Engineer: The target is PiggyBac transposable element-derived protein 3 from Trichinella.

Target sequence: MDQNHPDYDRFYEIRPLIESIRKTCLEETPGELQSVDEHIIPYKGRCKMKYYNPRKPDKWGLKVIARCGKNAFVHDFWMCDGMAPKVENSIGFFAADVFVKRCRSTRGTKFFFDNYFAFLELQEALLRDGIHSVATIQSNRLRGCPVMPSNELKGKGRGASDFCCTRDNKLCVVKWFDNREVILASTYKCVDPVQPVRRWDKRQRQFIDIPCPQIVKEYN

Starting minibinder: QRRRRYKLFLFIKKKKNKNGETVVNVSLYVLHYDNKKVREVKIQTFTYVFDPKTNDYKLIHSNLYIRPIDDDDDDDDLFLFIEELQ

Predicted starting complex, target first:
Amino acid sequence: MDQNHPDYDRFYEIRPLIESIRKTCLEETPGELQSVDEHIIPYKGRCKMKYYNPRKPDKWGLKVIARCGKNAFVHDFWMCDGMAPKVENSIGFFAADVFVKRCRSTRGTKFFFDNYFAFLELQEALLRDGIHSVATIQSNRLRGCPVMPSNELKGKGRGASDFCCTRDNKLCVVKWFDNREVILASTYKCVDPVQPVRRWDKRQRQFIDIPCPQIVKEYN
Amino acid sequence: QRRRRYKLFLFIKKKKNKNGETVVNVSLYVLHYDNKKVREVKIQTFTYVFDPKTNDYKLIHSNLYIRPIDDDDDDDDLFLFIEELQ
């Protein structure tokens, strides 16, 4: 690349293009299942912009939050141009506010988040707007939900699960132990029906069937 | 454990057409991983013409390309495929 080229100024030149790309993606009618994730997008072009975290420098690509549909079609995104959205709202509320408002078809749409975005209050707020969700949840965000402690669940072995619902019965929280503990919450799925999934058992050197709650199958 | 494992990247190329207009080809690649291997590549492509009067891009056409990856393919083959779509 020509070091004398003013790559810095060209970021402003490409902003209309980025917005045009976003609008074009947004025009595609979304399917029922929509996921929201954070990505670092490396790009090739005449303009480079780096997201920089002084404590954990990722020096490559555009940091974006993307809403993707079935088959990973990108419907919408938000480009992080160096600002973290940390006002009053968590990153989850910010992402939900942006993408849910811009998603034309919310009836019957189900949103999928990981624990970077999700916490129980977010899923409750989405449900109040008629939007169902499934998410992984960090263990410190359970608000005292009385699911089995992690050590006890691990002691019961692969396939063990426990669940509880919020007091209003609108959220189901499920812990499931596979190779490690997974904690999921949903407004429309819970444990039943339990179905087997095949897992490679390293000690037996064979595939085994372990019980799998429906919420886990839905999230995968 | 998330079921969907995707990586995204963006490819932008600017060219001049015969009328002197700036044409921009955009490729948004979506790589789907299964068992640490790329199983499928989706490429959302867009062709725009830049209008300097409005500082805006007008869509000429867009396409979606899907290439399933055979079990015996590796990441080097995938990389070569992506470069050919420039």

Analyst: All structures and outcomes here are computed predictions, untested by experiment.

Engineer: The binder's Leu10 makes backbone hydrogen bonds with target Pro42 and Lys44. If the L10E mutant were built, would it beat the starting design at binding?

Analyst: Probably not; it would fall far short. The binder shifts, and Glu10 loses those bonds, only grazing target Ile21 and Ile41. A charge beside these hydrophobic side chains likely pushes the strand out of place.

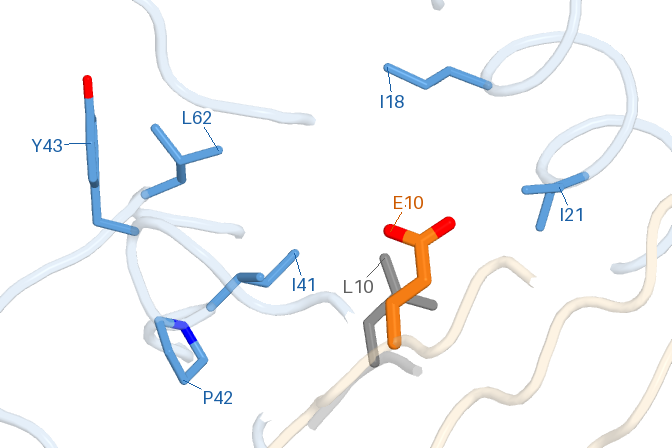
L10E near target Ile21, Ile41 and Pro42, with the old side chain gray, the new one orange and target residues blue. Throughout, dashed lines are the polar contacts of just the one model drawn; the discussion ignores those that don't recur across predictions.

Engineer: Binder Tyr6 rests against target Ala72. Does Y6E bind more tightly than the starting design?

Analyst: No, predicted binding is essentially unchanged, so it is not kept. Glu6 brushes target His39, and binder Phe79 gains contact with target Tyr52. The tyrosine's packing seems dispensable.

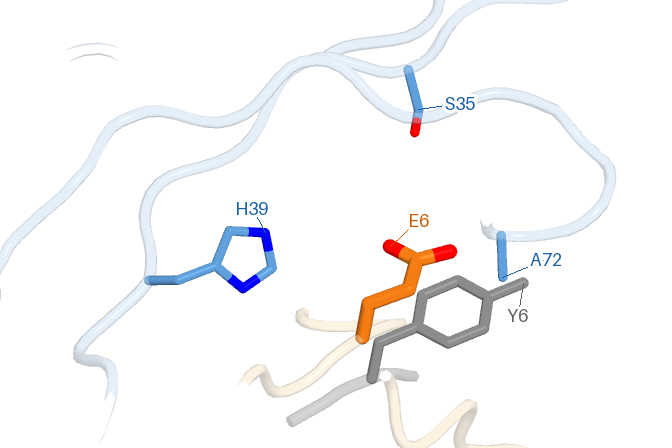
Y6E near target Ser35, His39 and Ala72.

Engineer: Take R2I, R4L and Y48L together. Binder Arg2 grazes target Tyr219 and Asn220, while Arg4 has no steady partner. Binder Tyr48 lies against target Leu17, Ser20 and Ile21, hydrogen bonding to Thr24 and the Ser20 backbone. Does this mutant bind less well?

Analyst: Yes, far less well in the prediction, with no reliable placement on the target. Leucine cannot supply the tyrosine's hydroxyl, a plausible cause, though the substitutions cannot be separated.

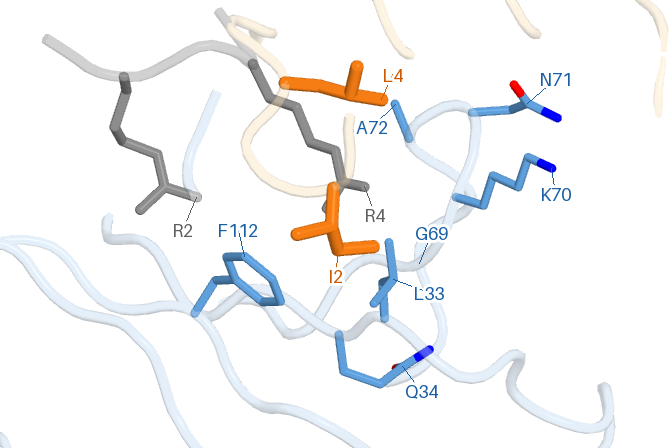
R2I and R4L overlaid on the earlier pose, near target Leu33, Lys70 and Phe112.

Engineer: Binder Arg3 contacts target Tyr219, Ile12 meets target Leu17 and bonds to the Lys44 backbone, and Tyr57 covers target Pro16 and Leu17. Does binding get worse or better with R3N, I12Q and Y57W?

Analyst: Much worse, most likely, and no dependable binding arrangement emerges. Polar glutamine and bulkier tryptophan could each disturb the packing around target Leu17, but neither is isolated.

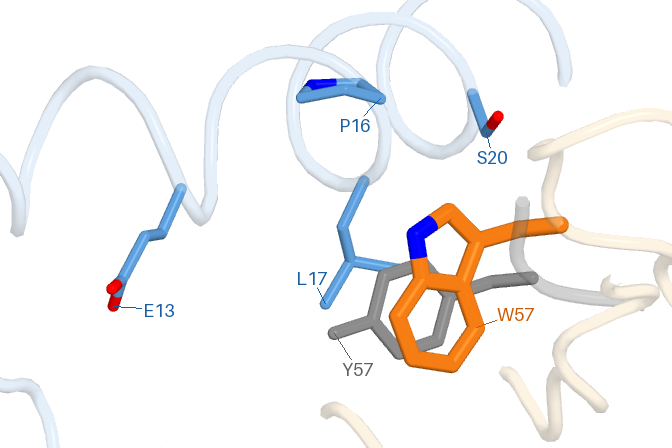
Y57W near target Glu13, Pro16 and Leu17.

Engineer: R2W, Q44F and Y48V replace the binder's lightly engaged Arg2, its Tyr48 on the target helix, and its Gln44, which contacts target Phe73 and Val74 and bonds to the latter's backbone. Would this mutant beat the starting design?

Analyst: Probably not; it would fall far short, and its position is uncertain. Neither phenylalanine nor valine can reproduce the old side-chain hydrogen bonds, which may contribute.

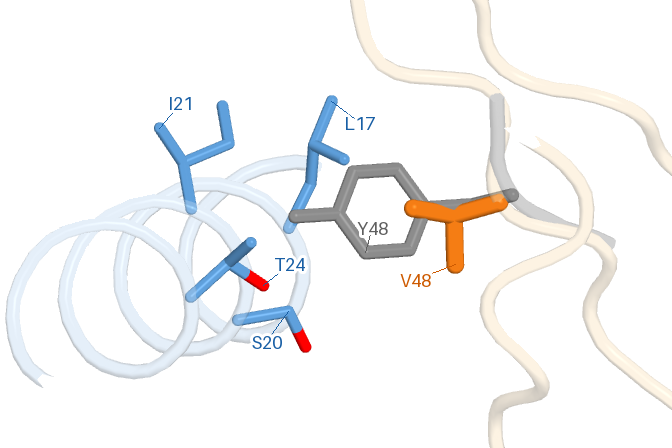
Y48V overlaid on the earlier pose, near target Leu17, Ser20, Ile21 and Thr24.

Engineer: Binder Gln1 skims target Tyr219 and Asn220, Phe9 sits on target Pro42, and His32 has no stable contact. Do Q1G, F9L and H32L tighten binding?

Analyst: Yes, predicted binding is tighter, making this the best design so far. Gly1 bonds backbone to backbone with target Asn220, Leu9 reaches target Pro42, Met49 and Tyr52, and Leu32 brushes target Asn71 and Ala72. Binder Lys7 also bonds to the target's Lys56 backbone. Leucine may fit around Pro42 better than a rigid ring, but credit belongs to the set.

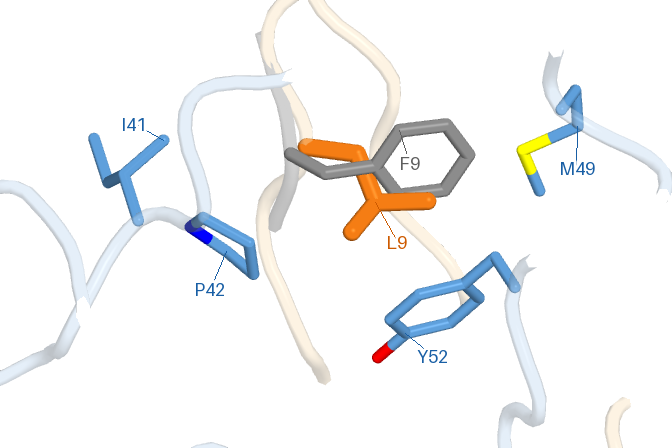
F9L near target Pro42, Met49 and Tyr52.

Engineer: Binder Phe46 nestles against target Ile21, Thr24 and Cys25. Does F46V bind less well than the best design so far?

Analyst: Yes, it is predicted to bind far less well, with no trustworthy pose. Valine is hydrophobic but probably too short to cover this helix face.

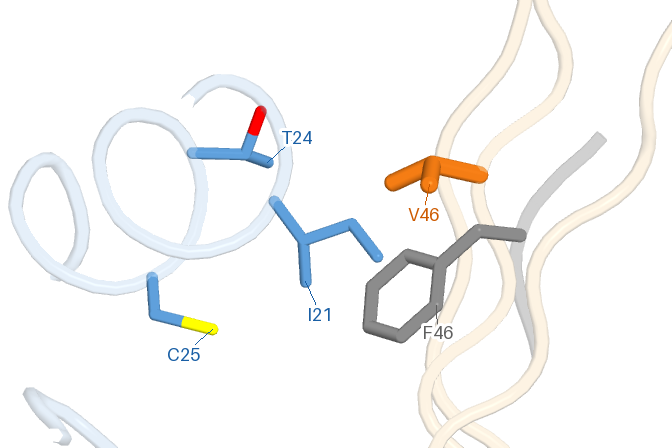
F46V near target Ile21, Thr24 and Cys25.

Engineer: Binder Gly1 bonds to target Asn220, Tyr33 contacts target Pro54 and bonds to its backbone, and Leu59 touches target Thr24. Is binding worse or better with G1A, Y33E and L59R?

Analyst: Worse, most likely. Arg59 keeps target Thr24 and adds a salt bridge to Glu27, but Ala1 loses the hydrogen bond and Glu33 has no steady partner. The binder also loses its bond to target Lys56 and some packing on Met49. Together, these losses apparently outweigh the salt bridge.

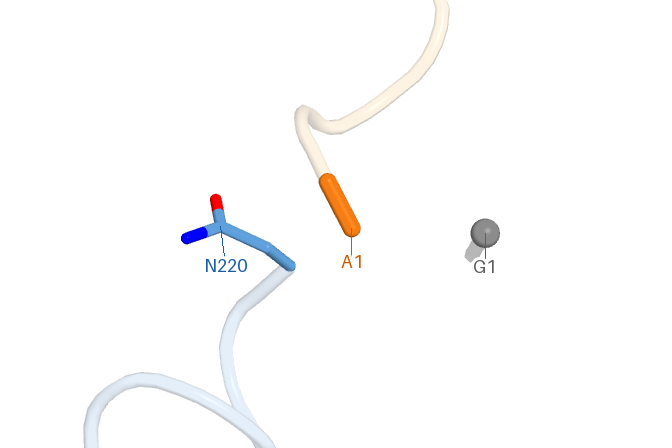
G1A near target Asn220, with the old binder overlaid on the new pose.

Engineer: Binder Gln44 lies against target Phe73 and Val74, bonding to the Val74 backbone. Would Q44D alone beat the best design so far?

Analyst: Probably not; it would fall far short, without a reliable docking position. Aspartate is shorter, charged and lacks an amide hydrogen to donate. This site seems to need glutamine's reach and hydrogen bonding, which also fits the mutant containing Q44F.

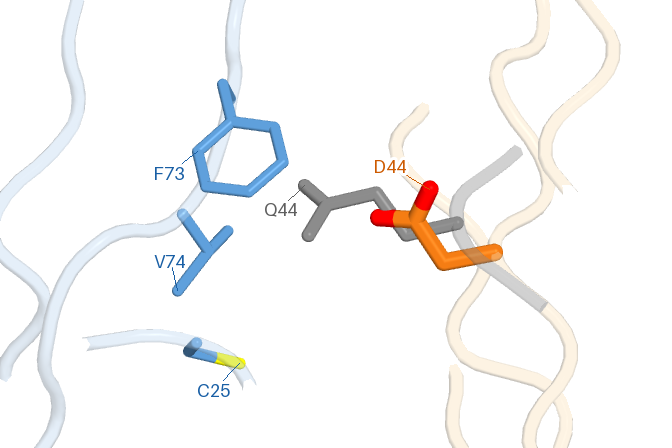
Q44D near target Cys25, Phe73 and Val74.

Engineer: Binder Arg2 now contacts target Leu33 and Phe112 and bonds to Asn220. Binder Tyr6 bonds to target Asp37 and His39 and touches Cys68, while binder Lys37 sits near the target's like-charged Arg55. Do R2E, Y6H and K37N tighten binding?

Analyst: No, modelled binding is essentially unchanged, so they are dropped. The pose shifts, His6 keeps target His39, and Glu2 and Asn37 lack steady contacts. Reduced repulsion and new contact between binder Leu80 and target Met49 may offset the losses.

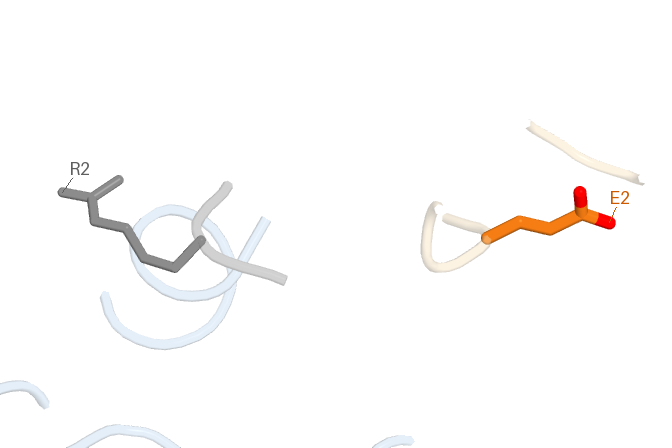
R2E with the old binder overlaid on the new pose and no target residue close enough to draw.

Engineer: Binder Asp56 only grazes target Ser20. Does D56T bind less well?

Analyst: No, it is expected to bind about as well, and is not kept. Thr56 has no lasting contact, suggesting a peripheral position.

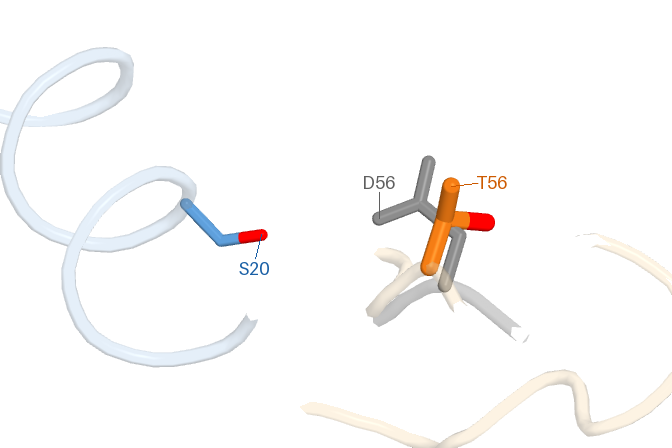
D56T near target Ser20.

Engineer: Binder Val30 lightly touches target Ala72 and Val74. Does binding get worse or better with V30S?

Analyst: Better, most likely, and this becomes the best design so far. Ser30 hydrogen bonds to the target's Ala72 backbone, so a small hydroxyl seems more useful here than loose hydrophobic contact. Elsewhere, binder Arg3 and Lys7 gain bonds to target Phe113 and Tyr52 respectively, while some packing on target Asp37 and Leu17 is lost.

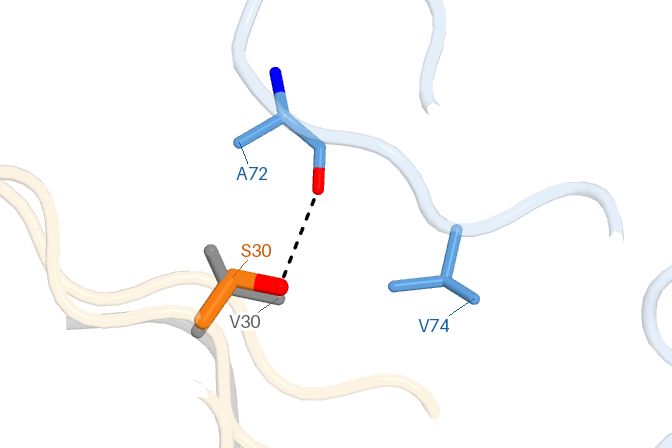
V30S near target Ala72 and Val74.

Engineer: Binder Lys42 lies against target Asn71 and bonds to its backbone. Would K42Y beat the best design so far?

Analyst: Probably not; they would be even, so lysine stays. Tyr42 keeps the packing without the bond, which suggests that bond is not essential.

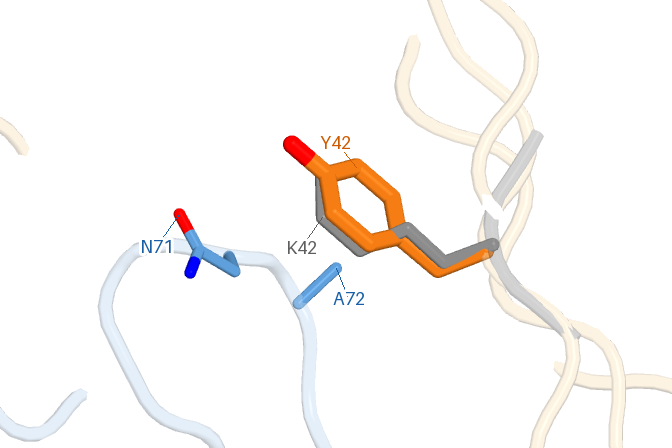
K42Y near target Asn71 and Ala72.

Engineer: Binder Arg2 now just skims the target around Leu33 and Tyr219. Binder Arg3 forms salt bridges with target Asp37 and Asp114 and bonds to Phe113 and Tyr219, while binder Phe79 contacts target Lys50, Tyr52, Asn53 and Pro54. Do R2H, R3G and F79I tighten binding?

Analyst: No, predicted binding is essentially unchanged, and none is kept. The new residues make only glancing contacts, and the salt bridges vanish. The contacts do not explain why this costs so little.

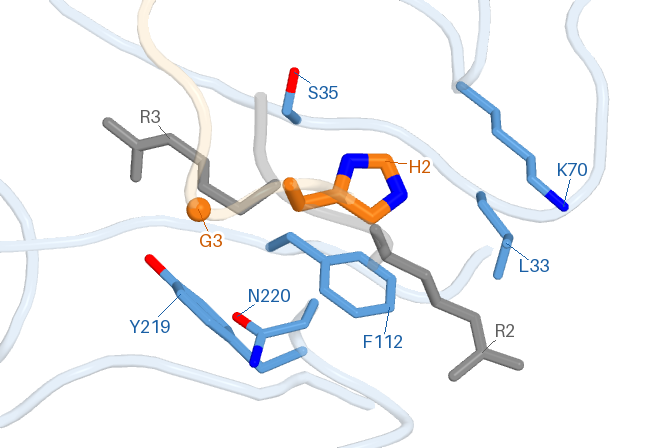
R3G and R2H near target Phe112, Tyr219 and Asn220, with the old binder overlaid on the new pose.

Engineer: R2G, R3G and Y33I remove the same binder arginines, plus the tyrosine on target Pro54. Does this mutant bind less well?

Analyst: No, about as well by prediction, so the design stays as it is. Both glycines merely brush target Tyr219, Ile33 has no steady partner, and binder Leu31 gains target Tyr52. The arginines' contacts, made from a terminal loop, may be too changeable to contribute much.

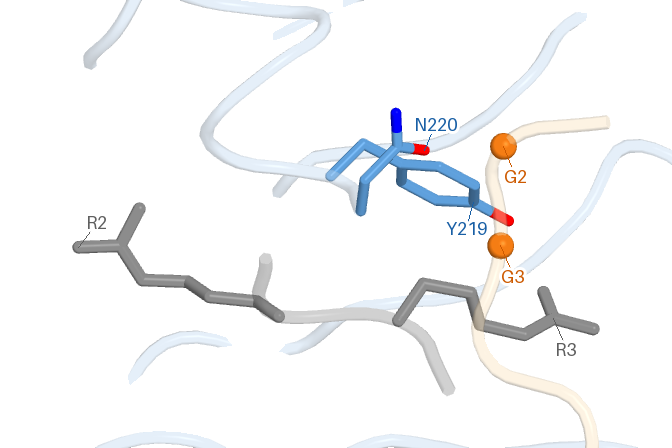
R3G and R2G near target Tyr219 and Asn220, with the old binder overlaid on the new pose.

Engineer: Binder Arg2 touches the target only lightly, Phe11 rests on target Met49, and Pro68 has no stable contact. Is binding worse or better with R2P, F11N and P68K?

Analyst: Better, most likely, and all three are kept. The pose shifts and Pro2 settles against target Leu33, Ser35 and Phe112, while Asn11 and Lys68 have no steady partners. Binder Gly1 gains a backbone bond to target Glu218 and binder Asp77 meets target Lys48, though bonds to target Phe113 and Tyr52 go. Proline's rigid, nonpolar ring may suit that largely hydrophobic patch, but its effect is not isolated.

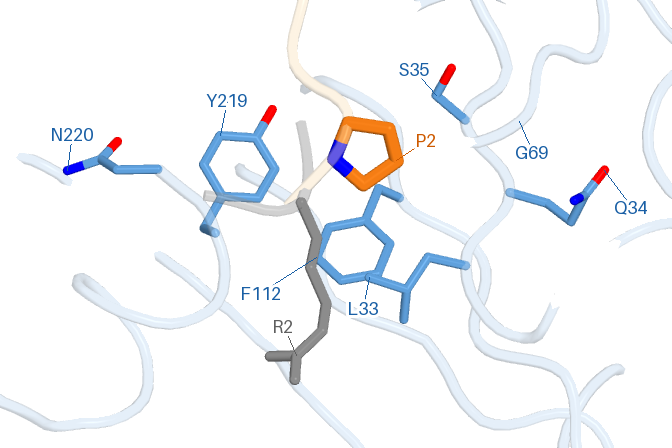
R2P near target Leu33, Ser35 and Phe112.

Engineer: Which design is best overall?

Analyst: The one carrying Q1G, R2P, F9L, F11N, V30S, H32L and P68K. It is predicted to bind far better than the start, with a confidently modelled interface.

Final sequence: GPRRRYKLLLNIKKKKNKNGETVVNVSLYSLLYDNKKVREVKIQTFTYVFDPKTNDYKLIHSNLYIRKIDDDDDDDDLFLFIEELQ

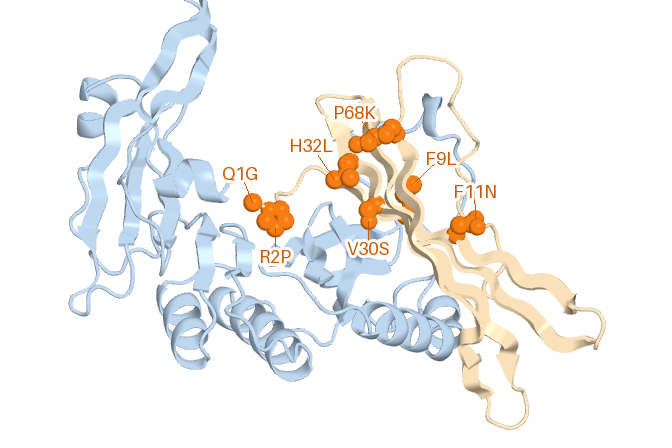
The final complex, with the target pale blue, the binder pale orange and side chains that differ from the start as orange spheres.

Engineer: What does this target want from a binder?

Analyst: The predictions favor hydrophobic coverage of the target helix bearing Leu17, Ile21 and Cys25, supplied by the binder's aromatic Phe46, Tyr48 and Tyr57 along with Ile12. The evidence for a large side chain is clearest at Phe46, since the others change only in combinations.

They also favor neutral polar side chains that reach the target's backbone: binder Gln44 to target Val74, and binder Ser30 to target Ala72. Gly1, Pro2 and Leu9 in the binder add backbone bonding and nonpolar packing, though each arrives with other substitutions.

They argue against shrinking binder Phe46, placing acidic residues at binder positions 10 or 44 and, less certainly, replacing Tyr48 with an aliphatic residue. Binder positions 3, 6, 42 and 56 appear more tolerant, and salt bridges gained or lost at the edges are a poor guide to predicted binding.